The target is the polymerase nucleotidyl transferase domain-containing protein from Aerophobetes bacterium.

Target sequence: MKKKNAISKYLTPNELKALDTLVAKINKMWRGAKFKLFGSKVTGRFDEESDIDVLVLLPCKVTREIENRIVDMVFYINLQFGANISALIFSDEEWNNSPVSVLPIHYFIEKEGISL

Starting nanobody, numbered sequentially: EVQLVESGGGLVQPGGSLRLSCTASGMISNIEGMGWYRQAPGNQRELAATITSSGETIYADSVKGRFTISRDKNTVYLQMNSLKPEDTAVYYCHLVLPLFRGALVNYWGQGTQVTVSS

Structure prediction before any mutation:
């Protein structure tokens, strides 16, 4: 997993630990997953209650069961660390090759997001 | 828009009981978790109790055995027994919904004051 010095400027040590825990858990289950931080934490328009928005790109098709499993991981990590992580989940193929690739959110995450 | 309506706070003597309730209304999908956090003056907001989509209950160690959380559809209840002065706080209803492609959103109530004082 990579960390960028830029993200440490906007996240507390506890938020970084929560995010690292999530990334490690997902990479253990889906080797080759990719992650981008986006939203208010990246743009600098955040406050104490701002979410940590992370795009999760899986190397496989995202089934409802996989999505639910990651949502549960995020929920329990948030409880454990007192964090506010929100994960947006796509397969890498979907993200790059489906109608979502022409949406404003895709443009902004690809323009402003920070690879983890 | 999702709205949370809380009730049940107040002033009680040590050893007393209170029951909090919170009802979520609006466009409610599958609830990932619902419960209460609490915040005493000068402290960070901390979990008191939550109940998950599967019905699992999770309590902070400081309230375990004294507080009981339950849920009926979009309403969550917190029965608080054997109250202590350290339970004095604003209690915030908390709702977690999964939305588009797994994104989580948190909703918070306005808070209800619980004061335990002799």

All structures and outcomes here are computed predictions, untested by experiment.

Do I58V and F100W together strengthen, weaken or preserve binding? The nanobody's Ile58, in CDR2, rests on target Tyr76, and its Phe100, in CDR3, on target Leu88 and Phe90.

Result: They strengthen it, by this estimate, and this mutant becomes the current lead. Val58 shifts to target Leu79, while Trp100 keeps phenylalanine's partners. Its broader ring may cover them better, but neither swap is tested alone.

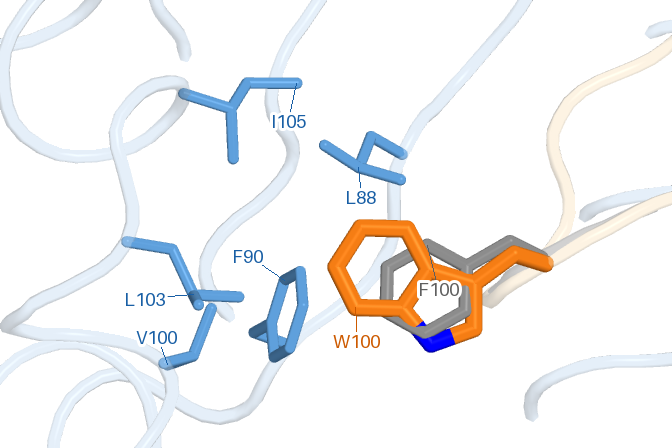
F100W near target Leu88 and Phe90, with the old side chain gray, the new one orange and target residues blue. Here and below, any dashes link polar atoms that lie close in one sampled model; the description keeps to bonds found in a majority of the models.

Does P98R favour or disfavour binding? Pro98, in CDR3, only grazes target Val71.

Result: It favours predicted binding and joins the current lead. Arg98 forms a salt bridge with target Glu67, hydrogen-bonds to Asn68 and lies against Asn68 and Val71. Its reach and positive charge probably suit this polar stretch of helix.

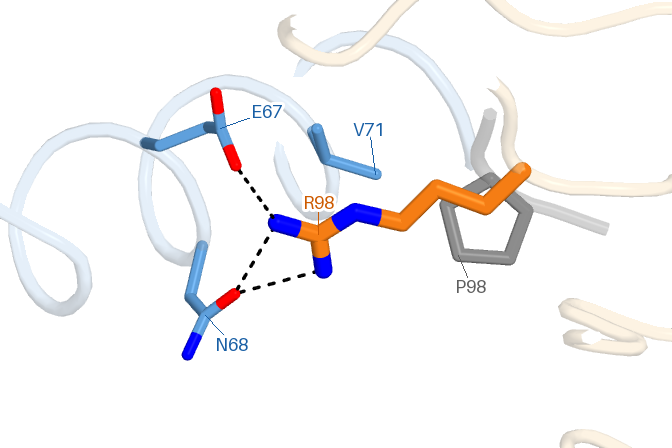
P98R near target Glu67, Asn68 and Val71.

Does L104F compromise binding? Leu104, in CDR3, sits against target Val74, and its backbone hydrogen-bonds to target Ser86.

Result: Yes, predicted binding is compromised. Phe104 keeps the hydrogen bond and touches target Val71, Val74, Phe75 and Ser86. Despite the added contact, a rigid ring may fit poorly between helix and strand.

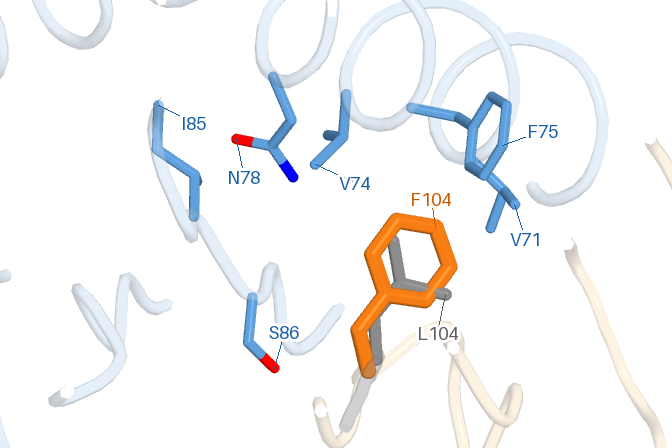
L104F near target Val71, Val74, Phe75 and Ser86.

Does the L104W mutant gain or lose affinity against the current lead? It replaces the same leucine beside target Val74 and Ser86.

Result: It loses a great deal of predicted affinity, and no reliable binding arrangement emerges. Tryptophan is probably too bulky for this space.

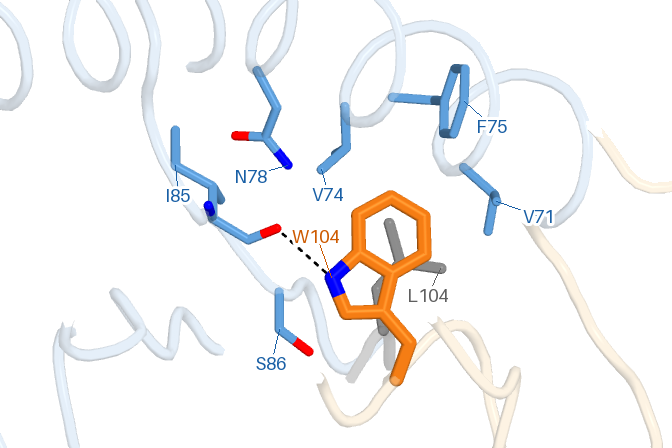
L104W near target Val74 and Ser86.

Does R98M strengthen, weaken or preserve binding? Arg98 engages target Glu67, Asn68 and Val71.

Result: It weakens it, by this estimate. Met98 keeps only Val71, and a salt bridge from framework Arg45 to target Glu49 also disappears. Length apparently cannot substitute for arginine's charged tip.

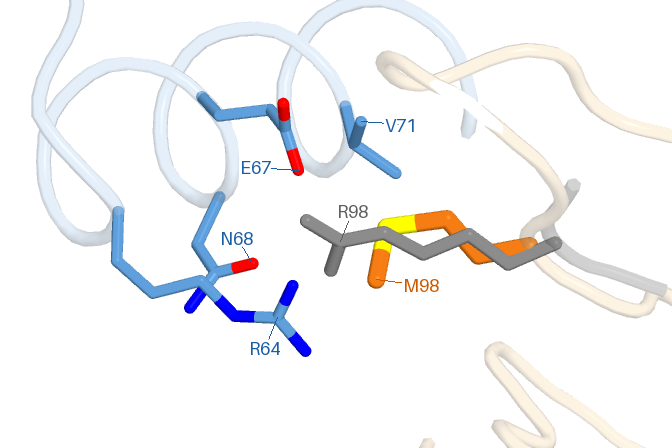
R98M near target Glu67, Asn68 and Val71.

Does E32Q favour or disfavour binding? Glu32, in CDR1, lies on target Val71 and Phe75, close to the likewise negative Asp72.

Result: It favours predicted binding and enters the current lead. Gln32 keeps the packing and hydrogen-bonds to Asp72, while nanobody Val58 gains contact with target Tyr76. A similarly sized amide likely turns repulsion into attraction.

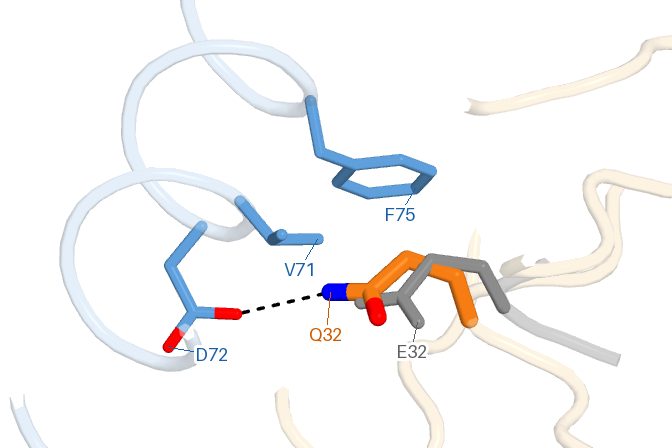
E32Q near target Val71, Asp72 and Phe75.

Does R101Y compromise binding? Arg101, in CDR3, pairs backbones with target Ile89, leans on Phe90 and forms a salt bridge with Glu94.

Result: Yes, binding is modelled as weaker. Tyr101 retains the Ile89 and Phe90 contacts but loses the salt bridge, and nanobody Trp100 slips off Phe90. The positive charge seems to matter here.

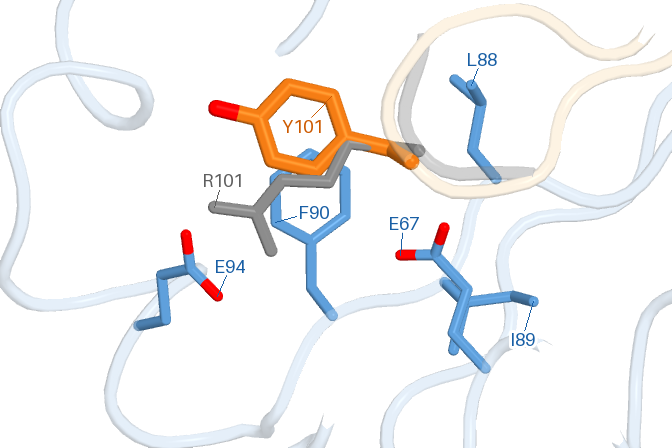
R101Y near target Ile89, Phe90 and Glu94.

Does the mutant with L104I and N106S gain or lose affinity? Leu104 meets target Val74 and Ser86, while Asn106, also in CDR3, brushes target Asp51 and Asn84.

Result: Predicted affinity falls sharply. Ile104 keeps the backbone hydrogen bond but leaves Val74 for Ile85 and Ser86, and Ser106 skims only Asn84. Isoleucine's branch near the backbone may misfit, though the swaps cannot be judged separately.

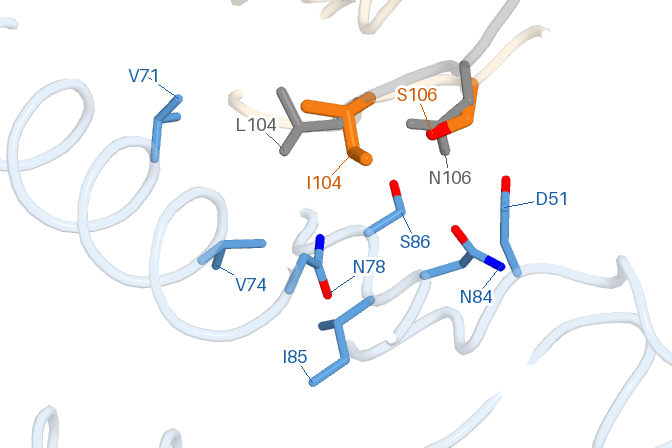
L104I and N106S near target Val74, Asn84, Ile85 and Ser86.

Does G102E strengthen, weaken or preserve binding? The backbone of Gly102, in CDR3, hydrogen-bonds to target Glu67.

Result: It weakens it greatly, by this estimate. Glu102 loses that bond and presses on target Glu67, Val71 and Ile89, while nanobody Gln32 loses its hydrogen bond to target Asp72. Crowding and repulsion from Glu67 are both plausible causes.

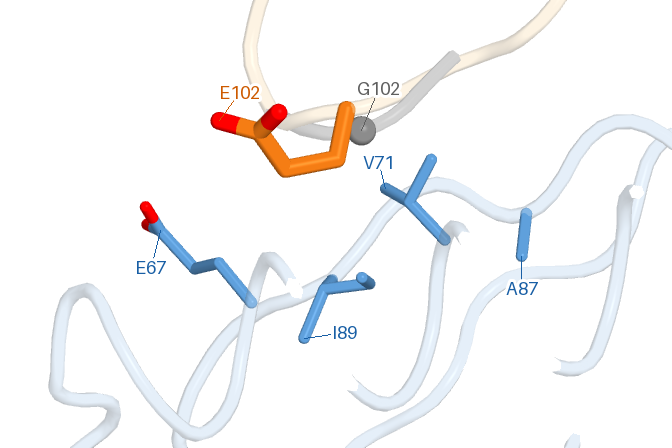
G102E near target Glu67, Val71 and Ile89.

Does A103S favour or disfavour binding? Ala103, in CDR3, pairs its backbone with that of target Ala87.

Result: It does neither in the prediction, so the current lead keeps alanine. Ser103 makes the same backbone bond, which presumably either small side chain allows.

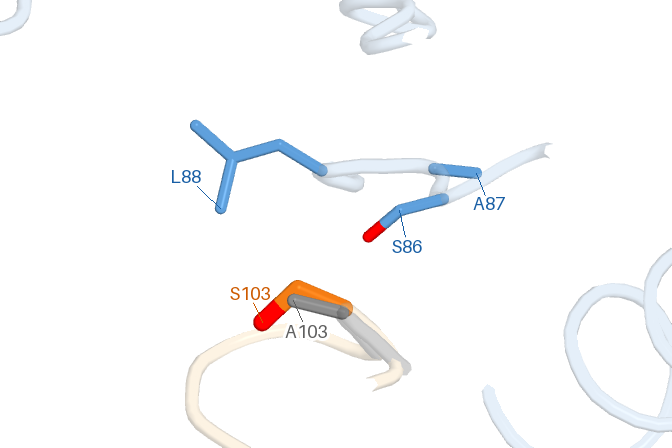
A103S near target Ala87.

Do G33V and R101W compromise binding? Gly33, in CDR1, just reaches target Phe75, and Arg101 engages target Ile89, Phe90 and Glu94.

Result: Yes, predicted binding suffers severely, and the mutant cannot be placed with confidence. Tryptophan cannot form the Glu94 salt bridge, and valine may crowd Phe75, but their shares are unknown.

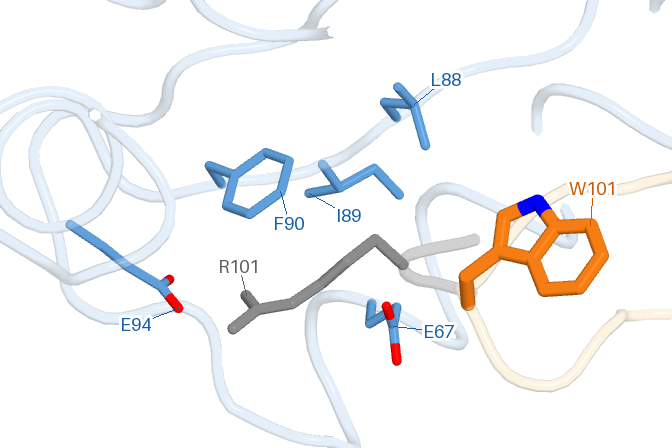
R101W near target Ile89, Phe90 and Glu94, with the mutant overlaid on the earlier design's pose.

Does the R98I mutant gain or lose affinity? Arg98 lies along target Glu67, Asn68 and Val71, with polar bonds to Glu67 and Asn68.

Result: It loses much predicted affinity. Like methionine, Ile98 touches only Val71. The missing polar bonds probably hurt again, and a shorter, branched side chain may suit the loop even less.

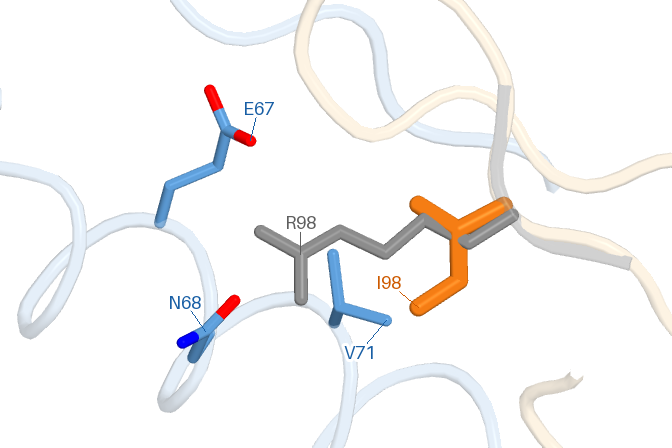
R98I near target Glu67, Asn68 and Val71.

Do V58L and R101F strengthen, weaken or preserve binding? Val58 touches target Tyr76 and Leu79, and Arg101 contacts target Ile89, Phe90 and Glu94.

Result: They weaken it, by this estimate. Leu58 keeps only Leu79. Phe101 behaves like tyrosine, holding Ile89 and Phe90 without the salt bridge. That loss could explain the decline, although Leu58 may contribute.

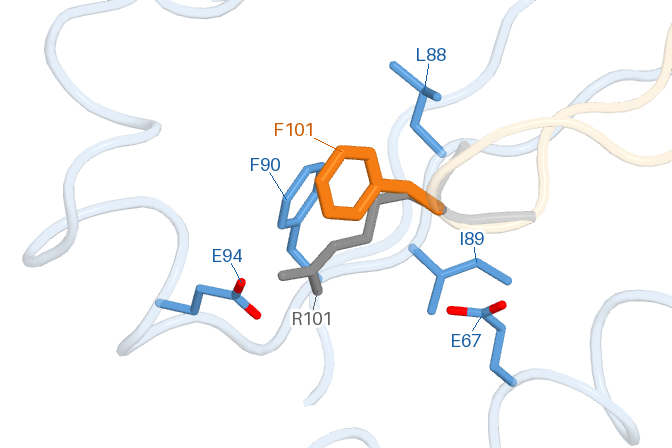
R101F near target Ile89, Phe90 and Glu94.

Does T50W favour or disfavour binding? Thr50, in CDR2, rests against target Leu79.

Result: It strongly disfavours predicted binding. Trp50 reaches target Phe75 as well as Leu79, but nanobody Gln32 loses target Val71 and Asp72, and Val58 loses target Tyr76. Despite new contacts elsewhere, the large ring probably pushes its neighbours off the helix.

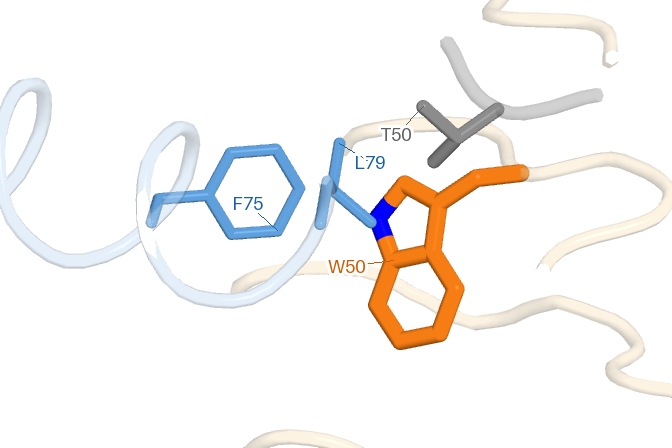
T50W near target Phe75 and Leu79.

Do Q32A and W100Y compromise binding? Gln32 contacts target Val71, Asp72 and Phe75, and Trp100 lies on the target's Phe90 and Val100.

Result: Yes, binding is expected to weaken. Ala32 retains only Phe75, and Tyr100 moves to target Leu88. Losing the Asp72 hydrogen bond, tryptophan's broad surface or both could be responsible.

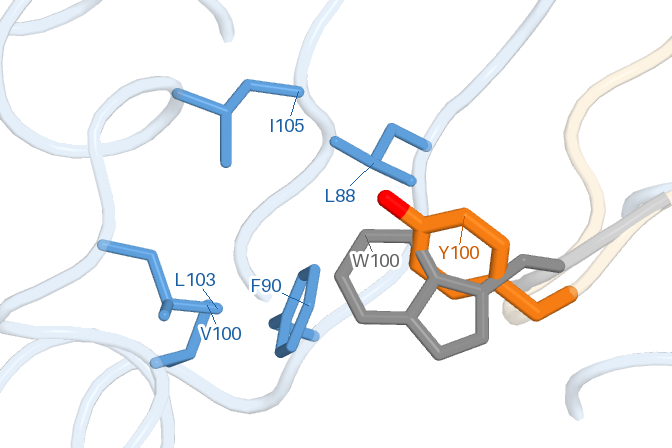
W100Y near target Leu88, Phe90 and Val100.

Does the mutant with G33R and E56M gain or lose affinity? Gly33 grazes target Phe75, and Glu56, in CDR2, hydrogen-bonds to target Tyr76.

Result: It loses heavily in predicted affinity. Met56 touches Tyr76 without a hydrogen bond. Arg33 settles on Phe75, while nanobody Gln32 and Thr52 leave that ring and Thr50 leaves target Leu79. Arginine may wedge the surfaces apart, though its effect is not isolated.

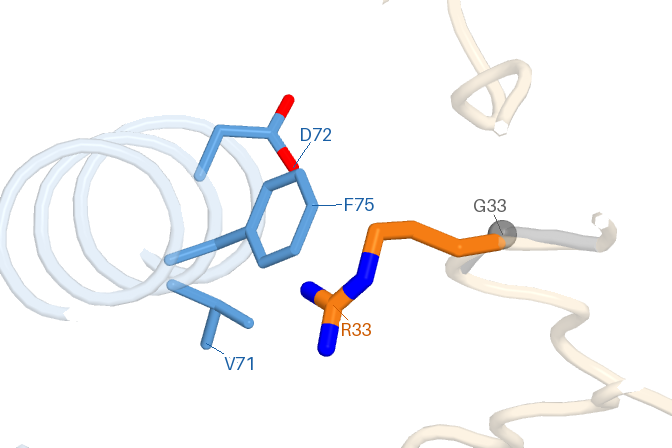
G33R near target Val71, Asp72 and Phe75, with the old binder overlaid on the new pose.

Does N106T strengthen, weaken or preserve binding? Asn106 has only glancing contact with target Asp51 and Asn84.

Result: It preserves it, by this estimate, and the current lead stays unchanged. Thr106 merely skims Asn84. This position seems peripheral, which hints that L104I was the costlier partner of N106S.

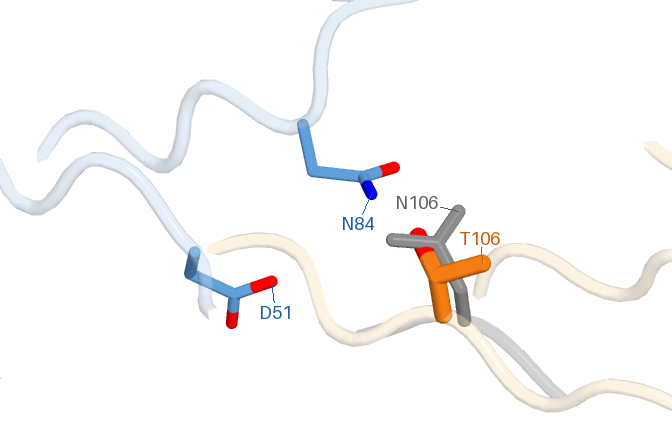
N106T near target Asp51 and Asn84.

Do Q32D and N106L favour or disfavour binding? Gln32 lies on target Val71 and Phe75 and hydrogen-bonds to Asp72, while Asn106 brushes target Asp51 and Asn84.

Result: They strongly disfavour predicted binding, leaving no dependable placement. Aspartate would return a negative charge to the vicinity of Asp72, a likely cause, although Leu106 cannot be excluded.

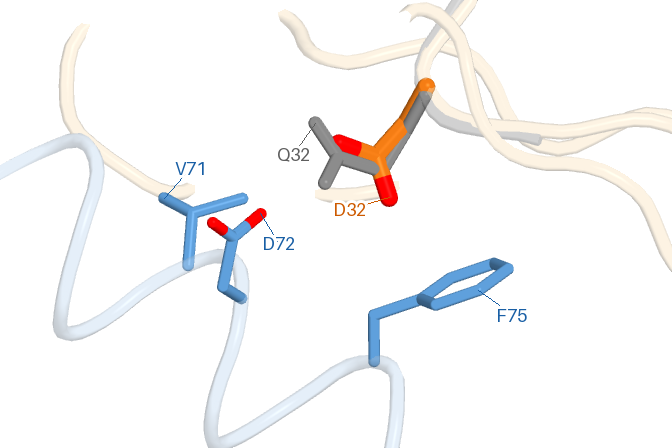
Q32D near target Val71, Asp72 and Phe75, with the mutant overlaid on the earlier design's pose.

The best design overall carries E32Q, I58V, P98R and F100W. It is predicted to bind far better than the starting nanobody, with a confidently modelled interface.

Final sequence: EVQLVESGGGLVQPGGSLRLSCTASGMISNIQGMGWYRQAPGNQRELAATITSSGETVYADSVKGRFTISRDKNTVYLQMNSLKPEDTAVYYCHLVLRLWRGALVNYWGQGTQVTVSS

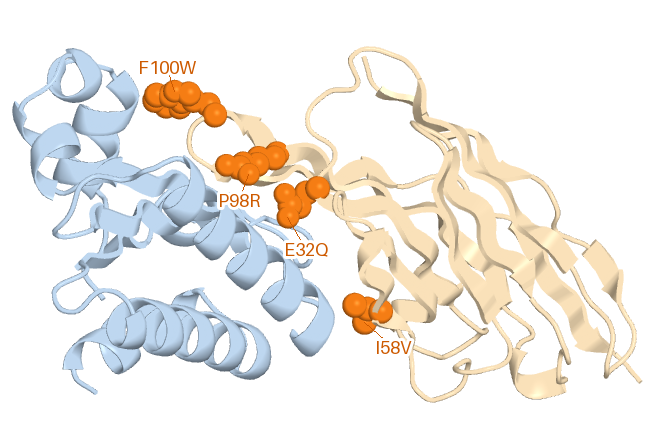
The final complex, with the target pale blue, the nanobody pale orange and changed side chains as orange spheres.

Against this target, the predictions favour a nanobody that covers the helix face from Val71 to Leu79 while CDR3 makes backbone hydrogen bonds to the strand at Ser86, Ala87 and Ile89. The target's acidic residues call for complementary partners: Arg98 for Glu67, Arg101 for Glu94 and neutral Gln32 for Asp72. Leu104 is preferred against target Val74, and the best design also places Trp100 on target Phe90 and Val58 on target Tyr76 and Leu79.

Nanobody position 103 accepts alanine or serine, and 106 asparagine or threonine. Positions 50 and 102, and probably 33, are best kept small. The predictions argue against negative charge near target Glu67 or Asp72, uncharged replacements for Arg98 or Arg101, and aromatic rings at nanobody position 104, even where a larger side chain adds contacts.